The surface covered by the binder, an antibody Fv, combined a helical face with neighbouring strands and loops, and mixed charged side chains with hydrophobic patches. It belonged to the GrpE protein of Actinomycetes. All structures and binding outcomes described here were computed, not measured.

Target sequence: MASDTGVETIAGELLDQALAERRALVQLCLYALDRARSSGVVERLEEGLAGIGVTALRPDGERFDPSRHEAGGTVPTEDPSLDGVVAETEVVGFADRGRTLRAPVVTVYTAR

Starting Fv: VH: QVQLVQSGAEVKKPGASVKVSCKASGYKLDSYVMHWVRQAPGQGLEWMGRISPARGITKYAPRLQDRVTMTRDTSTSTVYMELSSLRSEDTAVYYCARLTRFKPVYWGQGTTVTVSS VL: DVVMTQSPLSLPVTLGQPASISCKSSQSSGFIIWVLLLNWFQQRPGQSPRRLIYEASKRDSGVPDRFSGSGSGTDFTLKISRVEAEDVGVYYCMQMAEIPYTFGQGTRLEIK

Computed backbone of the complex, before any changes:
């Protein structure tokens, strides 16, 4: 009969492998999502990822936050209340159970 | 550790094209915008454009947009900048740079492009 | 295009003395977003540029505390409290609020 220490070591190694494989599959899903031509495929991938705790970050309409968002560009606005507001998400960000995998790339309003 | 390693120096004739590569390591290329900046001898820095590698979305400086193309190959973690119809004024050091607003910034070592007749 | 104007363009300084570099933006609106997207870079001779300051006033990782940034609206300042020999180089401000992103002309800091 294997010792308790031996069983715990094998279980830990299997868990580490499973977590590594999960991370790799998540990255493949993000790759596919970024290149998908169909909104239906994007929706299915996002739904599946959300089911395992990997959530999309689309901060449209939120205030731009440089600690959480990557600015890819700006667009002018005549409405001063929109200055510094995210106009659109260029590349969707993702978090895995609260841990950011990648920040969204956004376009931000600038008041004129 | 994050590194940006660029292709070697190039000498070109006017009217030719040049394609500079920038290989990223130590991070996922798709997660960050990559910028290209050039510097003519004894001159300041000029932003040329940037690419979001995940979707290949580009934005270029208007003065260069007719001559510059930025592409990427995610499988090799490499971005490319191609400048066509070269002129002597394009003689410069060309840098790729990960210019994030919050996270650490990294620059490639620079690629010298010399355009001479 | 937004023009970033630095002064002085040449800055001879005695070792141990303070230095101050001004950067002014030609664009005056949207001041909150501009502070968030204003950076300072240092380029030592023969080297790639290095970021010193982000968000107008925050020191980047590994930057000595003798460097400080300030400013709002269109007027920004980089200060070095006590210049050291390793500070020789060219300093650039950069705005990343409007495409095309633009640098100041550069300020060459030299030791007298």
């Amino acid at each position: 009969m294997a010792s308790d220490t031996g069983v715990e070591t094998i279980a830990g190694e299997l868990l580490d492998q499973a977590l590594a494989e999960r991370r790799a599959l998540v990255q493949l899903c993000l790759y596919a999502l970024d290149r998908a031509r169909s909104s239906g495929v994007v929706e299915r991938l996002e739904e599946g990822l959300a089911g395992i705790g990997v959530t999309a970050l689309r901060p449209d309409g939120e205030r731009f936050d440089p600690s959480r968002h990557e600015a890819g560009g700006t667009v002018p606005t005549e409405d001063p209340s929109l200055d510094g507001v995210v106009a659109e998400t260029e590349v969707v960000g993702f978090a895995d159970r609260g841990r950011t995998l990648r920040a969204p790339v956004v376009t931000v309003y600038t008041a004129r | 550790q994050v590194q940006l390693v660029q292709s070697g120096a190039e000498v070109k004739k006017p009217g030719a094209s040049v394609k500079v590569s920038c290989k990223a390591s130590g991070y996922k290329l798709d997660s960050y915008v990559m910028h290209w900046v050039r510097q003519a001898p004894g001159q300041g820095l000029e932003w040329m454009g940037r690419i979001s590698p995940a979707r290949g979305i580009t934005k270029y400086a208007p003065r260069l947009q007719d001559r510059v193309t930025m592409t990427r190959d995610t499988s090799t973690s490499t971005v490319y900048m191609e400048l066509s119809s070269l002129r002597s004024e394009d003689t410069a050091v060309y840098y790729c740079a990960r210019l994030t607003r919050f996270k650490p910034v990294y620059w490639g070592q620079g690629t010298t492009v010399t355009v001479s007749s | 295009d937004v023009v970033m104007t630095q002064s002085p363009l040449s800055l001879p300084v005695t070792l141990g003395q303070p230095a101050s570099i001004s950067c002014k933006s030609s664009q005056s609106s949207g001041f909150i977003i501009w502070v968030l997207l204003l950076n300072w870079f240092q380029q030592r001779p023969g080297q790639s540029p290095r970021r010193l300051i982000y968000e107008a006033s925050k020191r980047d990782s590994g930057v000595p505390d003798r460097f400080s940034g300030s400013g709002s609206g269109t007027d920004f300042t980089l200060k070095i409290s006590r210049v050291e020999a390793e500070d020789v180089g060219v300093y650039y401000c950069m705005q990343m609020a409007e495409i095309p992103y633009t640098f100041g002309q550069g300020t060459r800091l030299e030791i007298k």

The prefixes H: and L: mark the binder's heavy and light chains, each numbered sequentially, and unprefixed residues belong to the target. Each variant was compared with the baseline, meaning the best design up to that point.

The first variant carried alanine in place of L:Glu55, a CDR-L2 residue that only grazed Pro66. It was a far poorer predicted binder, and no reliable binding pose emerged. So marginal a contact did not explain a loss of that size.

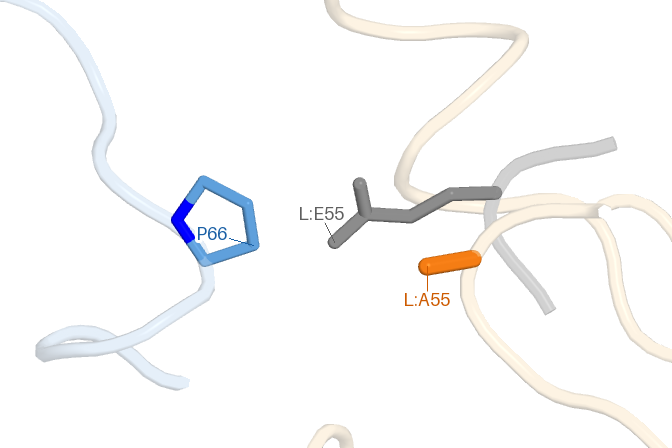
Alanine in place of L:Glu55 near Pro66, with the old side chain gray, the new one orange and the target blue. Each close-up shows one of several predicted models, with close polar atoms joined by dashes; some don't hold up in repeat predictions, and the text doesn't count them.

In CDR-H2, tyrosine was tried in place of H:Arg50, which formed a salt bridge with Glu90, rested against Gly72 and hydrogen-bonded to that glycine's backbone. The substitution was expected to reduce affinity greatly, and the complex could not be modelled with confidence. A neutral ring probably could not replace a side chain that both paired with an acid and held the backbone.

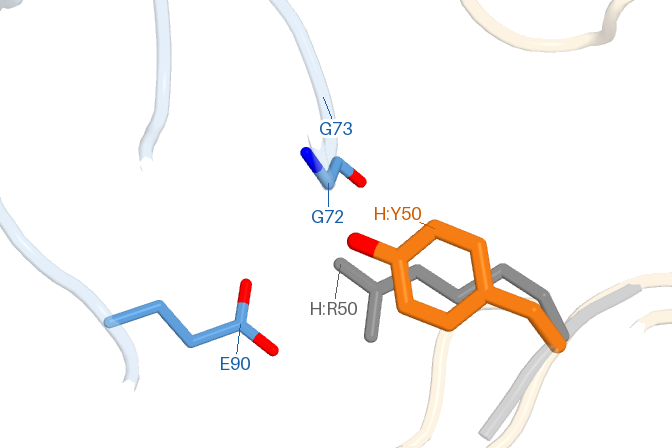
Tyrosine in place of H:Arg50, drawn in the baseline pose with Gly72, Gly73 and Glu90.

Aspartate in place of L:Ser29 altered a CDR-L1 position with no persistent target contact. This variant underperformed badly in silico and had no dependable pose. The contacts offered no explanation, although the added charge may have disturbed the loop's shape.

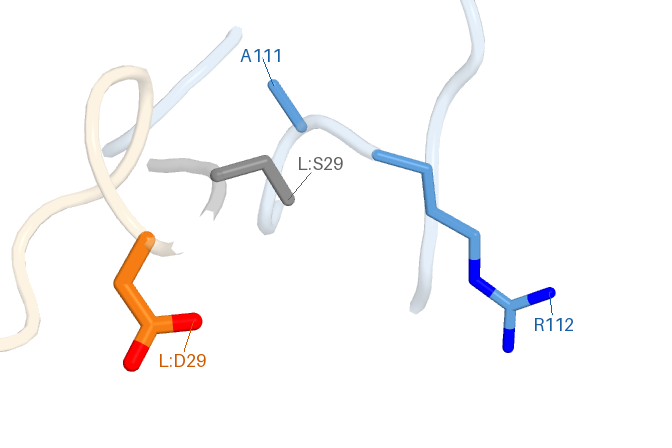
Aspartate in place of L:Ser29, drawn in the baseline pose with Ala111 and Arg112.

Next came serine in place of H:Phe102, whose ring extended from CDR-H3 to lie against Pro66 and Ser67. The change was predicted to be very harmful, leaving the binder's placement uncertain. A small polar side chain presumably could not cover this target loop as the ring had.

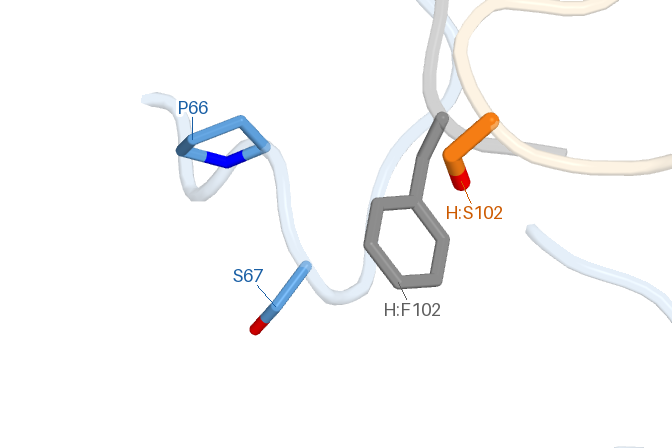
Serine in place of H:Phe102, beside Pro66 and Ser67.

Serine was also tried in place of L:Phe31, a CDR-L1 residue that just brushed Asp83. The result was a far better predicted binder and became the baseline. The new hydroxyl hydrogen-bonded to Asp83 and Thr110, suggesting that this polar spot suited a small donor better than a bulky hydrophobic ring. Elsewhere, H:Thr100 gained a hydrogen bond to Glu70, H:Phe102 reached Ala103 and L:Leu37 met Ala71, as though the whole Fv had settled more closely.

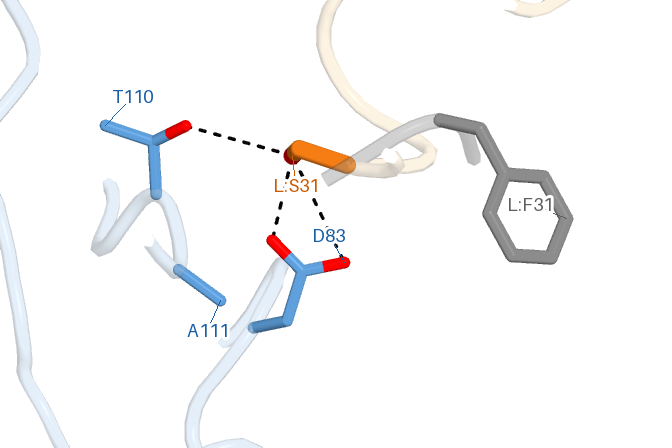
Serine in place of L:Phe31, with Asp83, Thr110 and Ala111.

In CDR-H1, isoleucine was put in place of H:Lys28, which leaned on Gln27 in the target's helix. This substitution was expected to enhance affinity and was carried forward alongside L:Ser31. Isoleucine kept the Gln27 contact, perhaps at less cost than a flexible, charged lysine. H:Arg101 gained packing and a backbone hydrogen bond at Pro66, and H:Phe102 added Arg68, while a few contacts were lost, including that of H:Arg55 with Val91.

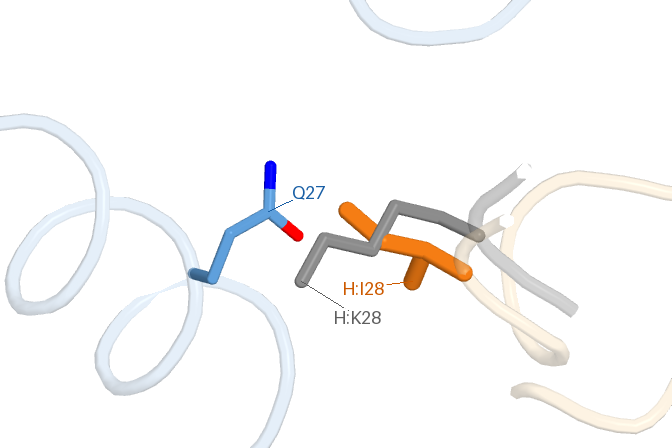
Isoleucine in place of H:Lys28, next to Gln27.

On this baseline, serine was again tested in place of H:Phe102, whose ring now touched Ser67, Arg68, His69, Glu70 and Ala103. The variant underperformed in silico. Serine retained Ser67 and hydrogen-bonded to the Pro66 backbone, but neighbouring CDR-H3 residues lost their bonds to Pro66, His69 and Glu70 as H:Arg101 shifted toward Ala71. The new polar contacts apparently did not repay the loss of broad aromatic packing.

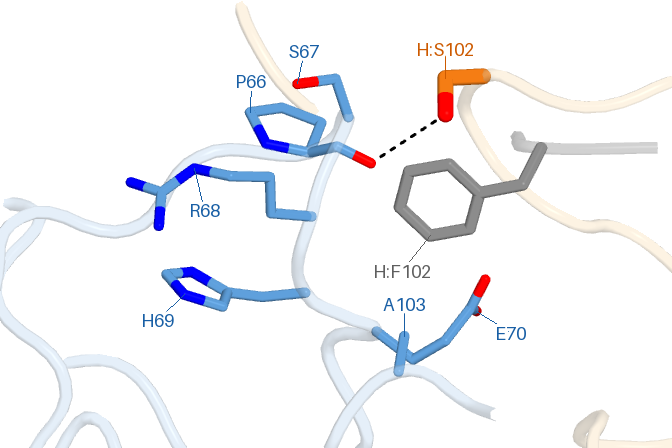
Serine in place of H:Phe102, with Pro66 through Glu70 and Ala103.

Lysine in place of H:Ile57 changed a CDR-H2 side chain that lay against Glu90. It was predicted to be very harmful. Lysine still touched Glu90 but formed no salt bridge, and H:Arg55 lost its hydrogen bond to that residue's backbone. With H:Arg50 already paired to the acid, another positive charge may have crowded the site.

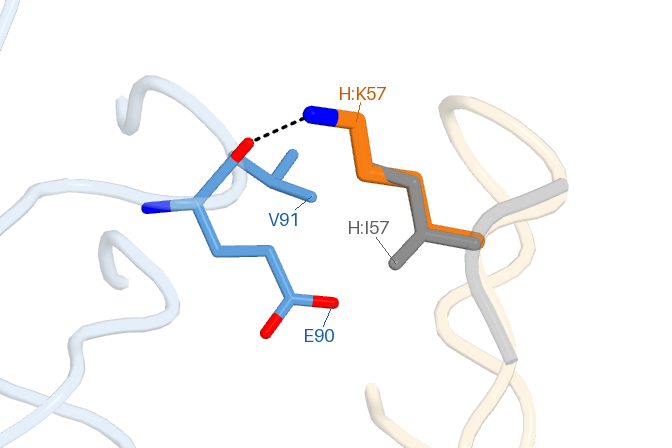
Lysine in place of H:Ile57, near Glu90 and Val91.

Another variant had arginine in place of L:Ile33, which sat against Phe64 and Thr74 from CDR-L1. A large reduction in affinity was expected. Arginine left both partners and only skimmed Asp83 and Thr110, while CDR-H3 lost hydrogen bonds to the target. A long, charged side chain was probably a poor match for the hydrophobic patch around Phe64.

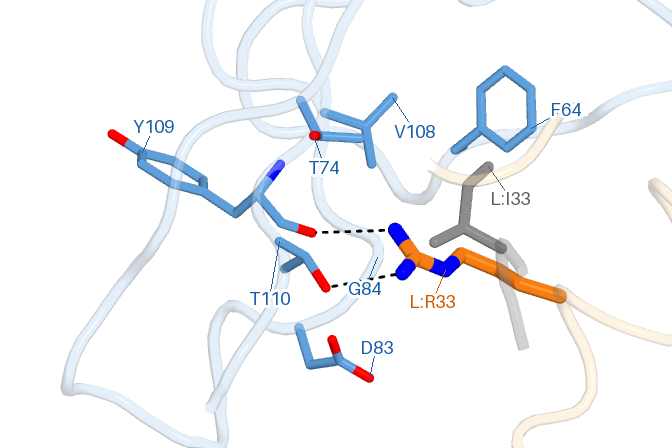
Arginine in place of L:Ile33, with target residues including Phe64, Thr74, Asp83 and Thr110.

One position earlier, asparagine went in place of L:Ile32, which had no lasting contact in this baseline. The substitution was predicted to be harmless but offered no advantage, so it was not kept. Asparagine found no steady partner either, and H:Arg55 lost its bond to the Glu90 backbone. Neither side chain seemed to contribute much to the interface.

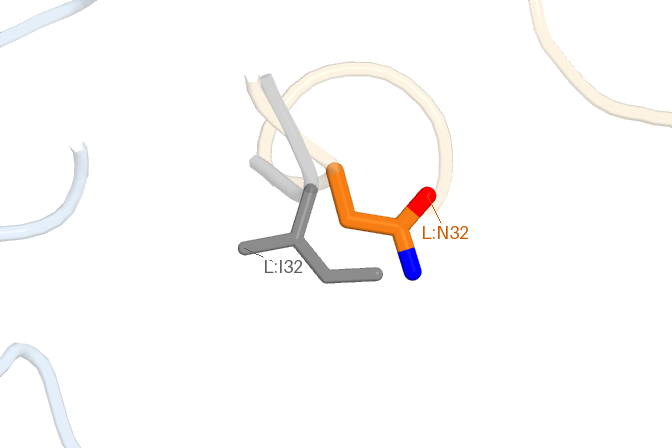
Asparagine in place of L:Ile32, with no target residue near enough to draw.

Valine was then tried in place of H:Ser52, whose hydroxyl gave CDR-H2 a hydrogen bond to Glu90. This made a poorer predicted binder. Valine nestled against Val91 and Val105, but the hydrogen bond disappeared, H:Val33 lost Val105 and H:Ala54 lost Asp34. The added packing therefore seemed partly to displace existing contacts while depriving Glu90 of a donor.

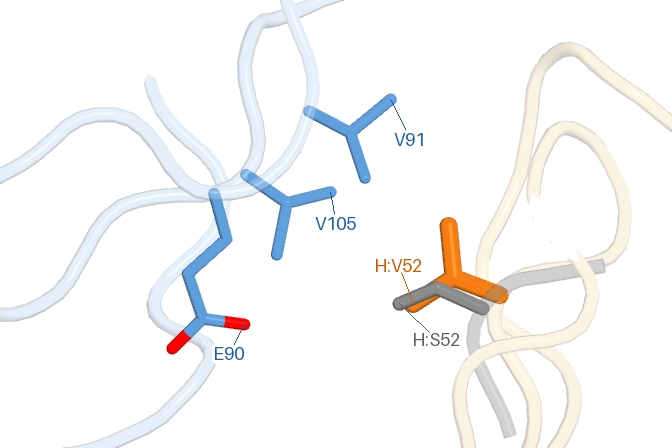
Valine in place of H:Ser52, with Glu90, Val91 and Val105.

In CDR-H3, arginine was put in place of H:Thr100, the hydrogen-bond partner of Glu70. The variant underperformed severely in silico, and no trustworthy pose was found. Although its charge complemented the glutamate, arginine was probably too long for the space that threonine had occupied.

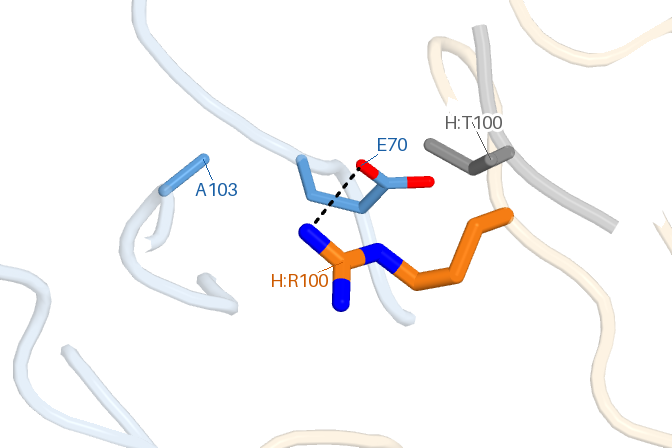
Arginine in place of H:Thr100, near Glu70 and Ala103.

Arginine in place of H:Asp30 reversed a CDR-H1 charge that formed a salt bridge with Arg35 but also lay close to the like charge of Asp34. The reversal was expected to reduce affinity sharply. Arginine paired with Asp34, hydrogen-bonded to Gln27 and lay against Tyr31, yet it also approached the positive Arg102. The Arg35 salt bridge vanished, as did the bond from Arg35 to the H:Ala54 backbone. Holding Arg35 apparently mattered more than the new contacts.

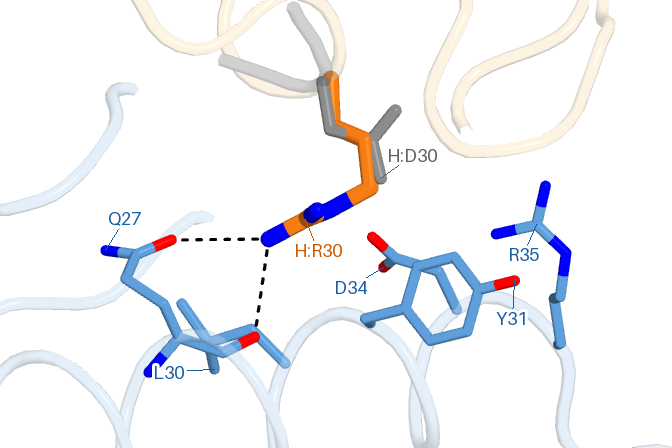
Arginine in place of H:Asp30, with Gln27, Leu30, Tyr31, Asp34 and Arg35.

Tyrosine was tested in place of H:Ala54, a CDR-H2 residue that touched Asp34 and hydrogen-bonded to Arg35 through its own backbone. It gave a much poorer predicted binder with no well-defined pose. The large ring likely had no room where the loop met the helix.

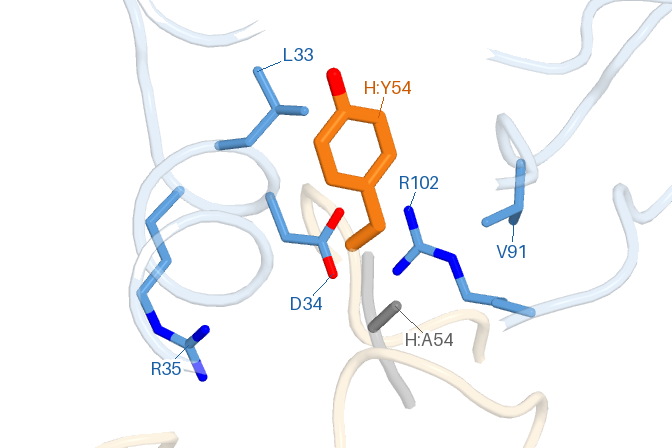
Tyrosine in place of H:Ala54, with Leu33, Asp34, Arg35, Val91 and Arg102.

The best design overall combined serine in place of L:Phe31 with isoleucine in place of H:Lys28. It far outperformed the starting Fv in silico, and its interface was modelled with confidence.

Final Fv: VH: QVQLVQSGAEVKKPGASVKVSCKASGYILDSYVMHWVRQAPGQGLEWMGRISPARGITKYAPRLQDRVTMTRDTSTSTVYMELSSLRSEDTAVYYCARLTRFKPVYWGQGTTVTVSS VL: DVVMTQSPLSLPVTLGQPASISCKSSQSSGSIIWVLLLNWFQQRPGQSPRRLIYEASKRDSGVPDRFSGSGSGTDFTLKISRVEAEDVGVYYCMQMAEIPYTFGQGTRLEIK

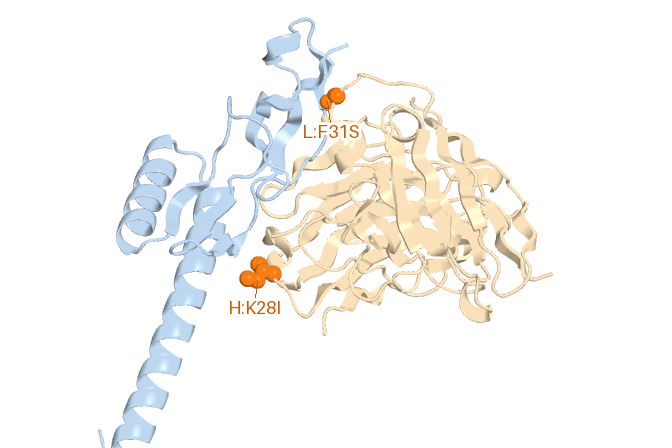
The final complex, with the target pale blue, the binder pale orange and the substituted side chains as orange spheres.

Taken together, the predictions favored small hydroxyl side chains facing the target's acids: L:Ser31 at Asp83, H:Ser52 at Glu90 and H:Thr100 at Glu70. They also favored keeping the salt bridges from H:Arg50 to Glu90 and from H:Asp30 to Arg35. Packing was best served by an aromatic ring at H:Phe102, aliphatic side chains at L:Ile33 and H:Ile28, and a very small residue at H:Ala54.

The predictions disfavored added bulk at close contacts and new positive charges at the interface, even beside an acid. They also argued for retaining L:Glu55 and L:Ser29, where having little or no contact with the target did not make substitution safe.